# Side-chain replacements in a minibinder against FlgB

A binder to a largely helical protein surface must fit between protruding side chains, covering nonpolar ones without stranding polar groups away from water. The site considered here, on the flagellar basal body rod protein FlgB from Bacillota, posed this problem with a mixture of aliphatic, aromatic and charged residues. All structures and binding effects described here came from computation, and none was measured.

Target sequence: MISNNMYNGINILGKSLDASLMRHNVISENIANEDTPGYKRKDVKFEGLLQEALLSNNKLSDIDTNALTPQVVVDKANLSYRLDGNNVNIDTEMTELTKNQIKFNVLVDQVSNNFSRIKTVLSR

Starting binder sequence: NPPPTTPKEVMKEIQRKILRNAISKISAAIARVKREHDEGDPKVQESIDFLKRVREILRSRLAGV

The predicted pose of the binder on its target:
């Protein structure tokens, strides 16, 4: 049986996973459009929303997880030096892909390992 | 079956492999807790249930890739 305190933690974890999977798809779309004239790369907004919610609330149970929905945004601030108006840079997209994979792996590792730490704390 | 479209299908398969690896890590964590702790302890069972819920989320997302 999952306590109400853990329920919100699971929802936040699910939102973080969704953000990571969505970012993978968005990066794939950006790469596929590297040669599309006028294309503006997309990104996913989530980590700033999570950080703001954590700073604005003292407890995880107080966070409205429905407000932490990852959002696809068009990155108009990314400068383009290309004549066709496309702002995709393959090297940058590959770097963002790798960063996203690392963040996802860290999240999974933290969930897997926190189980042992949570058990030790709860035993005390 | 059509051949994979190279960039998008490769990216999907990478995502599937990442999710399968994550599921395997969580499954191993569940097995380790069961091996090392008394499942009759409600706190241990609560932790197992949490990890099982995380695994279900991962499996649901894998099915949608």
């Amino acid at each position: 049986m999952i306590s109400n305190n853990m329920y919100n933690g699971i929802n936040i974890l699910g939102k973080s996973l969704d953000a990571s999977l969505m970012r993978h798809n968005v990066i794939s779309e950006n790469i596929a459009n590297e040669d599309t004239p006028g294309y503006k790369r997309k990104d996913v907004k989530f980590e700033g929303l999570l950080q703001e919610a954590l700073l604005s609330n003292n407890k995880l149970s107080d966070i409205d997880t429905n407000a932490l929905t990852p959002q696809v945004v068009v990155d108009k601030a990314n400068l383009s030096y290309r004549l066709d108006g496309n702002n995709v840079n393959i090297d940058t997209e590959m770097t963002e892909l790798t960063k996203n994979q690392i963040k996802f792996n860290v999240l999974v590792d933290q969930v897997s390992n926190n189980f042992s730490r949570i058990k030790t704390v709860l035993s005390r | 079956n059509p051949p994979p479209t190279t960039p998008k299908e490769v990216m999907k398969e990478i995502q599937r492999k990442i999710l399968r690896n994550a599921i395997s890590k969580i499954s191993a964590a569940i097995a380790r807790v069961k091996r090392e702790h008394d499942e009759g302890d409600p706190k241990v069972q609560e932790s197992i249930d949490f990890l099982k819920r995380v695994r279900e989320i991962l499996r649901s997302r894998l099915a949608g890739v």

The 65-residue binder met the target with two helices. Each mutant was made from, and compared with, the best design up to that point, called the reference. Replacements always refer to the binder.

## 1. D41R and V54L

Predicted binding was essentially unchanged by D41R with V54L, and the starting design remained the reference. Binder loop position 41 had no persistent target contact with either side chain. On helix 2, leucine at position 54 lay against target L13 and V111, as valine had, suggesting room for either aliphatic residue. Elsewhere, binder F50 gained contact with target L13, while binder I26 lost contact with target S112.

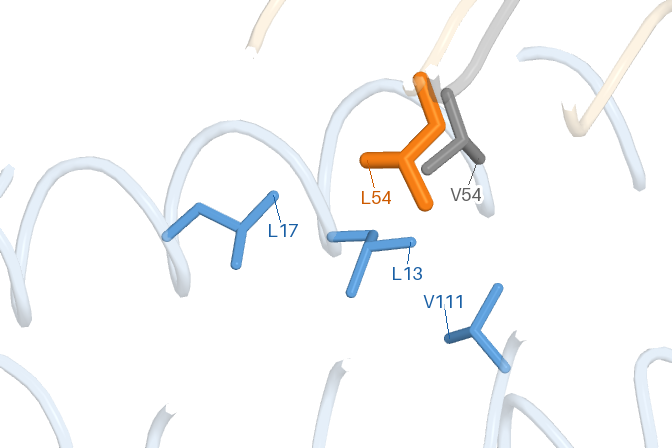
V54L is shown near target L13, L17 and V111, with the old side chain gray, the new one orange and target residues blue. Only one of the repeated predictions is pictured each time, with dashes for its possible hydrogen bonds; the description keeps to bonds found in a majority of the models.

## 2. D49M and L58Q

D49M with L58Q was predicted to weaken binding and was not retained. Of these helix 2 residues, D49 had only grazed target M1, whereas L58 had rested on target L17. The mutant could not be placed reliably on the target. An amide may have been a poor substitute in a leucine-to-leucine contact, although the two replacements were not separated.

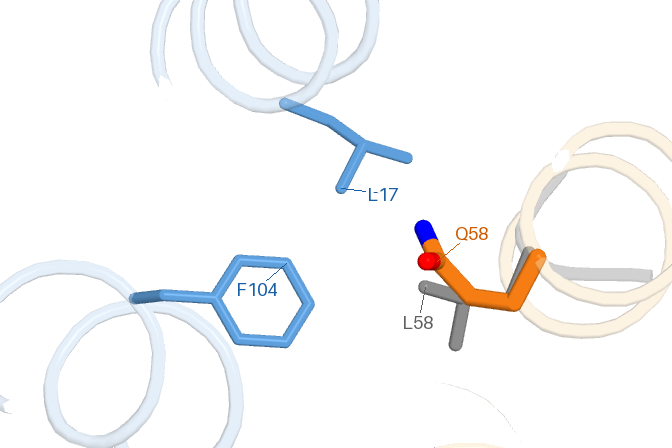
L58Q is overlaid on the reference pose beside target L17 and F104.

## 3. V33W and R61Y

The mutant carrying V33W and R61Y was less likely to bind, by the model. In the reference, binder V33 had brushed target F115, and binder R61 had formed a salt bridge with target D18 while lying against L21. The new contacts were uncertain. Tyrosine cannot supply the charge for that salt bridge, but the bulk of tryptophan could also have contributed.

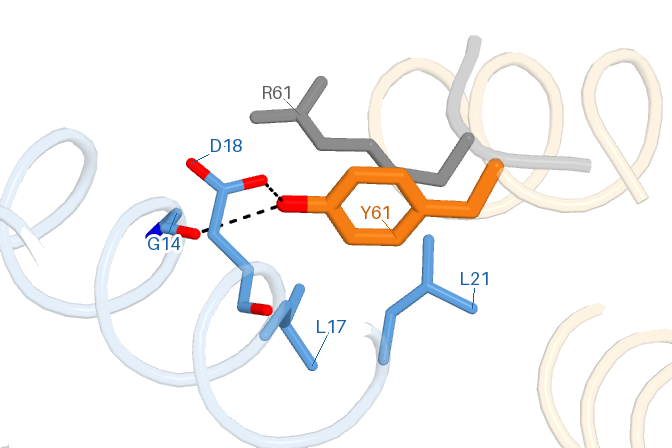
R61Y is shown with target G14, L17, D18 and L21.

## 4. I14Q and L58R

The predicted effect of I14Q with L58R was negative. Binder I14, on helix 1, had made marginal contact with target H24 and Q101, and no dependable arrangement emerged for the mutant. Arginine, like glutamine before it, put a polar group where binder L58 had covered target L17. Both results were consistent with a nonpolar preference there, though neither isolated it.

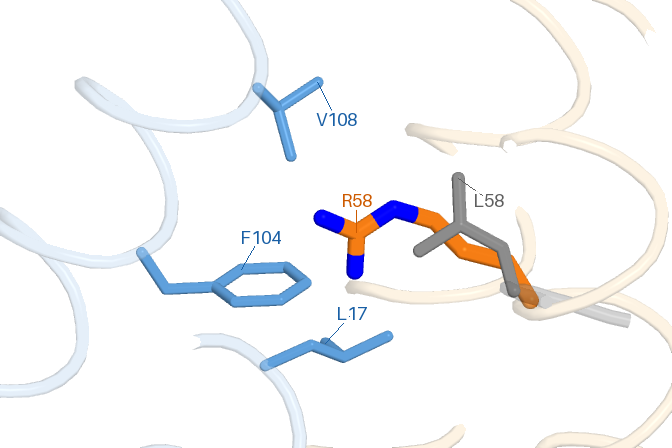
L58R is superimposed on the reference pose near target L17, F104 and V108.

## 5. A22L

A22L alone reduced predicted binding. The alanine methyl group on helix 1 had sat against target F104 and V108. The mutant's position was poorly defined, but since both side chains are nonpolar, size was the likely cause: leucine may not have fitted where the helices approached closely.

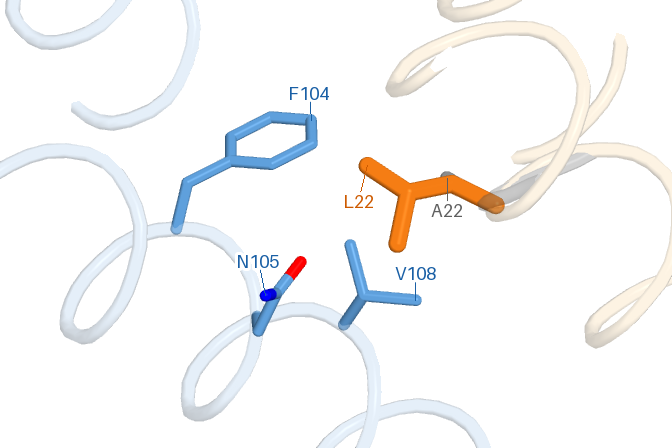
A22L is laid onto the reference pose with target F104, N105 and V108.

## 6. L19F and V44Q

Combining L19F with V44Q lowered predicted binding. Binder L19, on helix 1, had contacted target L21, while V44, on helix 2, had no lasting partner on the target. The mutant complex was not modelled with confidence. A rigid aromatic ring may have fitted less well than leucine, although an indirect effect of V44Q remained possible.

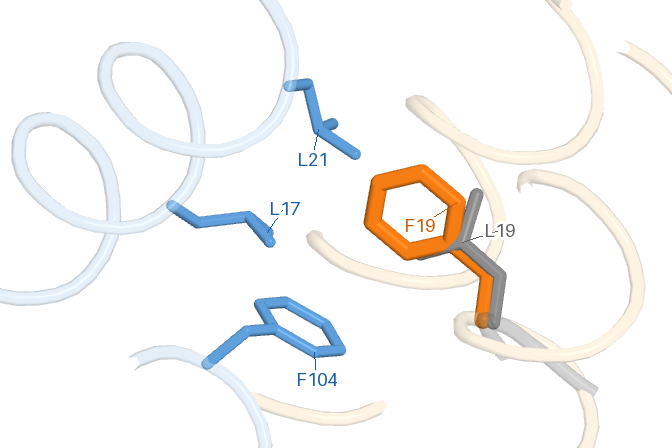
L19F is overlaid on the reference pose among target L17, L21 and F104.

## 7. V33M and S47D

V33M and S47D together had a negative predicted effect. Both original residues had lightly touched target F115, with binder S47 also skimming target I118. Their replacements could not be located reliably. A carboxylate beside these nonpolar groups might have been costly to desolvate; alternatively, position 33 may have disfavored larger residues, as both mutants enlarging it fared worse.

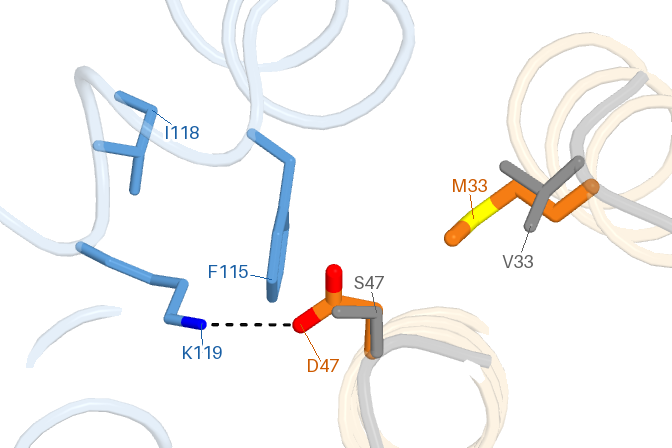
S47D and V33M are shown with target F115, I118 and K119.

## 8. E46V

With E46V, the binder was predicted to bind more weakly. The glutamate, on helix 2, had lain along target M6, and the mutant gave no trustworthy contacts. Valine is more hydrophobic, but it is also shorter, β-branched and less suited to helices, so it may have lost reach or unsettled the backbone.

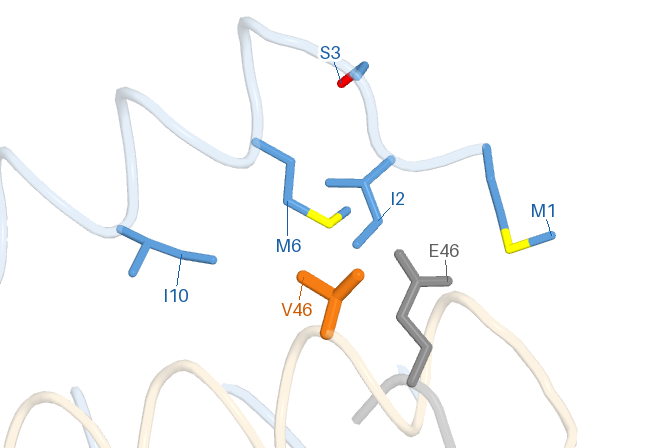
E46V is shown near target M1, I2, S3, M6 and I10.

## 9. I26A

Predicted binding was reduced by I26A. Binder I26, on helix 1, had leaned on target S112, and the mutant's placement was uncertain. That particular contact had disappeared without evident cost in mutant 1, so the penalty here may have reflected a broader loss of nonpolar bulk.

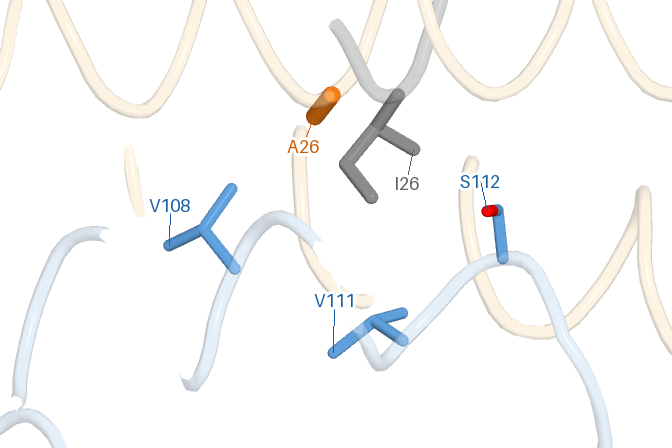
I26A is shown beside target V108, V111 and S112.

## 10. Q15L

Q15L improved predicted binding, and this mutant became the reference. The glutamine on helix 1 had contacted target L21 and H24 and hydrogen-bonded to the L21 backbone. Leucine kept only the H24 contact, so the contacts alone did not explain the gain. Possibly the hydrogen bond had not repaid the cost of removing an amide from water.

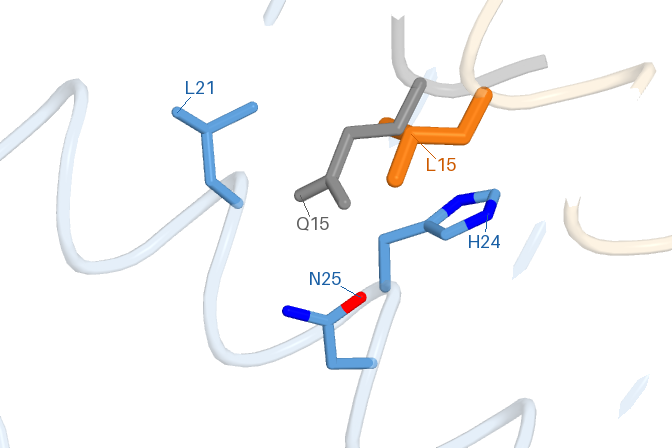
Q15L is shown with target L21, H24 and N25.

## 11. A22L and L51V

Adding A22L and L51V made the design much less likely to bind, by the model. In the new reference, binder A22 still met target F104 and V108, and binder L51, on helix 2, met target V111. No reliable complex was obtained. Crowding at position 22 probably recurred, and shortening residue 51 may have compounded it.

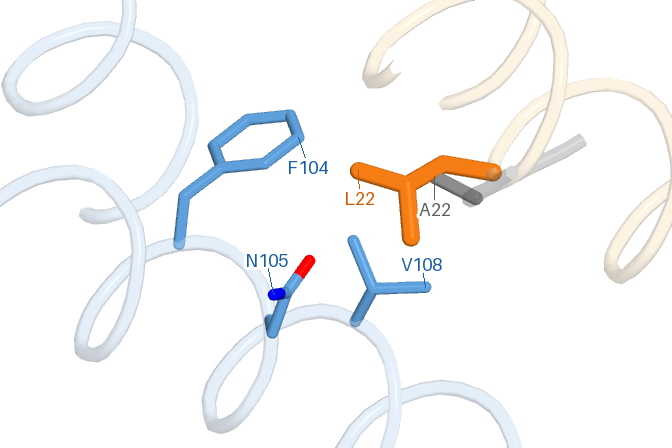
A22L is shown near target F104, N105 and V108.

## 12. F50Y

F50Y was predicted to weaken binding. The phenyl ring on helix 2 had nestled among target I10, V111 and F115. Where tyrosine would sit was unclear, but its added hydroxyl presumably lacked either space or a hydrogen-bond partner in these nonpolar surroundings.

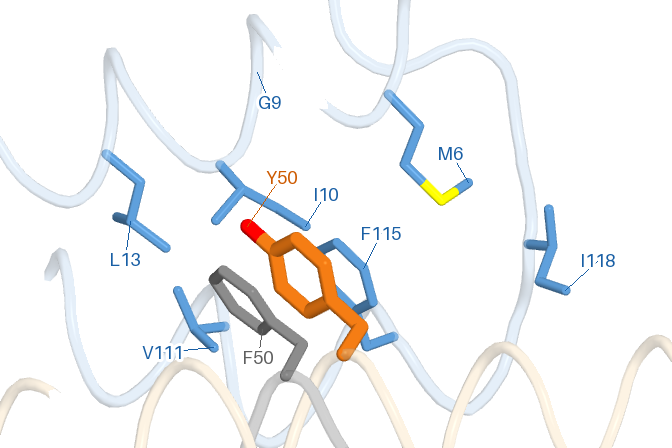
F50Y is shown amid target residues including M6, I10, L13, V111 and F115.

## 13. D49L and R53M

Predicted binding was greatly improved by D49L with R53M, and both joined Q15L in the reference. Neither charged residue had held a stable target contact in the preceding reference. Afterward, binder L49 reached target I2, binder M53 lay against target I2 and I10, and binder S47 gained contact with target F115. The pair apparently extended the hydrophobic face of helix 2 over the target's N-terminal segment, although their separate contributions were unknown.

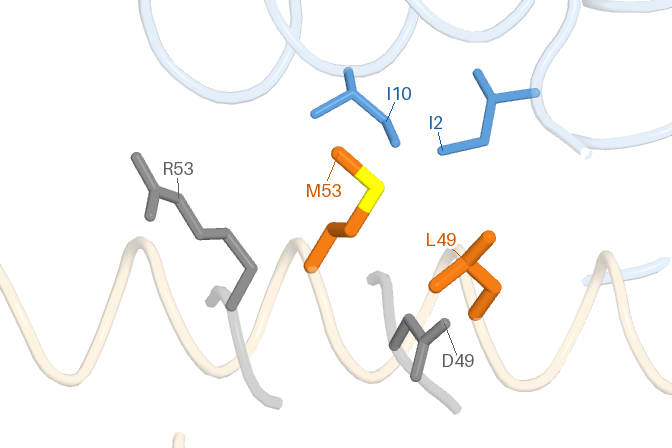
R53M and D49L are shown with target I2 and I10.

## 14. I26H and H37K

The predicted effect of I26H with H37K was strongly negative, and neither was kept. Binder I26 had only skirted target V108, V111 and S112, and binder loop residue H37 had no consistent contact. The mutant's binding mode was unresolved, and such light contacts did not explain so large a loss. Taken with I26A, the result suggested that a sizeable aliphatic residue mattered at position 26, though H37K could have contributed.

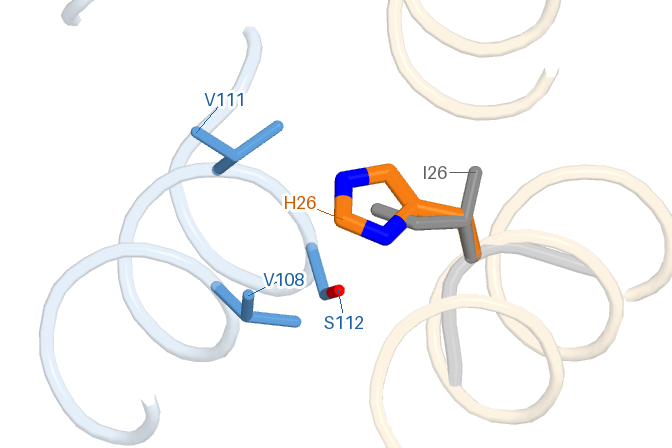
I26H is superimposed on the reference pose beside target V108, V111 and S112.

## 15. I18M and K43E

I18M with K43E was predicted to strengthen binding, and both were carried into the reference. On helix 1, methionine contacted target Q101 and F104, just as isoleucine had. On helix 2, K43 had been at the edge of contact with target K119, whereas E43 had no regular partner. The contacts offered no clear cause; a more adaptable side chain at position 18 or relief of lysine–lysine repulsion could each have helped.

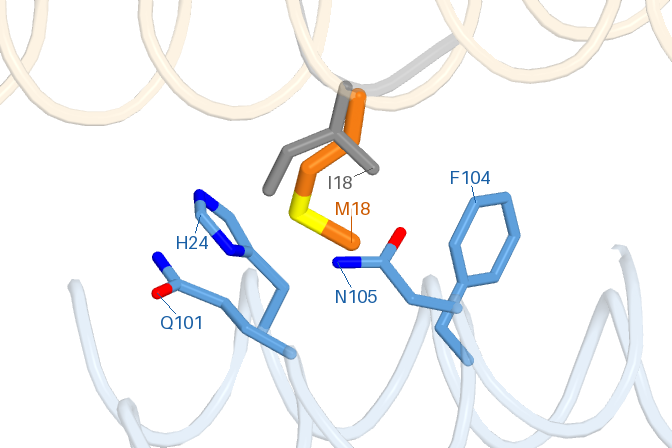
I18M is shown among target H24, Q101, F104 and N105.

## 16. L15N and L19K

Together, L15N and L19K sharply reduced predicted binding. Both binder leucines had covered target L21, and L15 had also met target H24. The mutant could not be positioned with confidence. A short amide and a charged amine probably dismantled this nonpolar patch, though the loss could not be assigned to either alone.

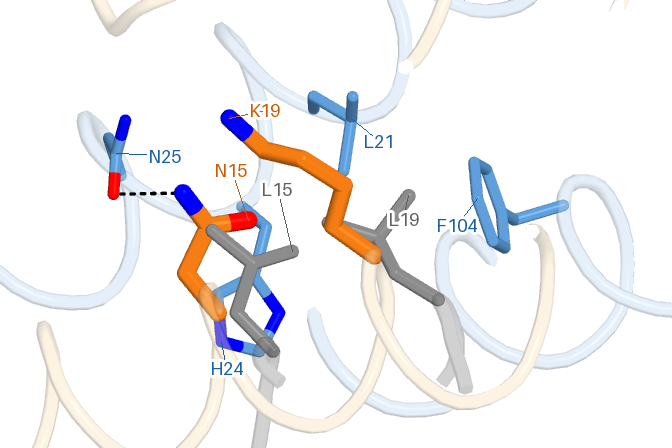
L15N and L19K are shown near target L21, H24, N25 and F104.

## The best design and the target's preferences

Mutant 15 ranked highest, with predicted binding far better than that of the start and a confidently modelled interface. It carried Q15L, I18M, K43E, D49L and R53M.

Final binder sequence: NPPPTTPKEVMKEILRKMLRNAISKISAAIARVKREHDEGDPEVQESILFLKMVREILRSRLAGV

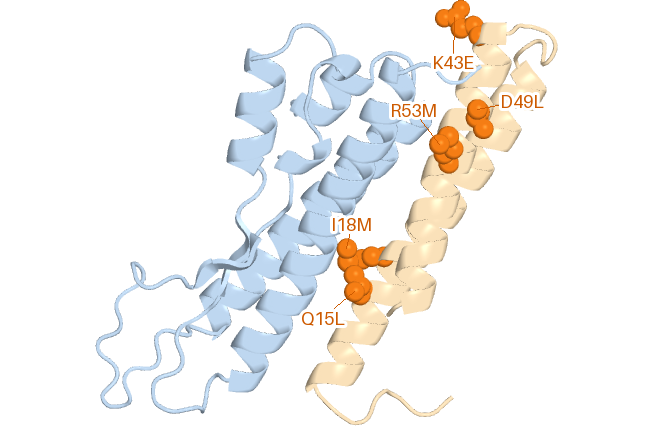
The final complex is shown with the target pale blue, the binder pale orange and side chains that differ from the start as orange spheres.

The predictions favored a long, closely fitted nonpolar face. On binder helix 1, this meant leucines at 15 and 19 against target L21, methionine at 18 against target Q101 and F104, a small residue at 22 against target F104 and V108, and aliphatic bulk at 26. On helix 2, it meant hydrophobic residues at 49 and 53 over target I2, M6 and I10, phenylalanine at 50, and aliphatic residues at 51, 54 and 58 along target L13, L17 and V111.

Polar contacts complemented this face in the model. Binder K25 and R61 formed salt bridges with target D109 and D18, respectively, binder R32 hydrogen-bonded to target S112 and N113, and the binder M11 backbone bonded to target H24. Of these binder residues, only R61 was varied.

The predictions disfavored leucine at 22, alanine at 26, valine in place of glutamate at 46 and tyrosine at 50, each tested alone. Paired replacements also argued, less directly, against polar or charged residues at 15, 19, 26 and 58. Added hydrophobicity appeared to be favored only where the side chain's size and shape suited the opposing surface.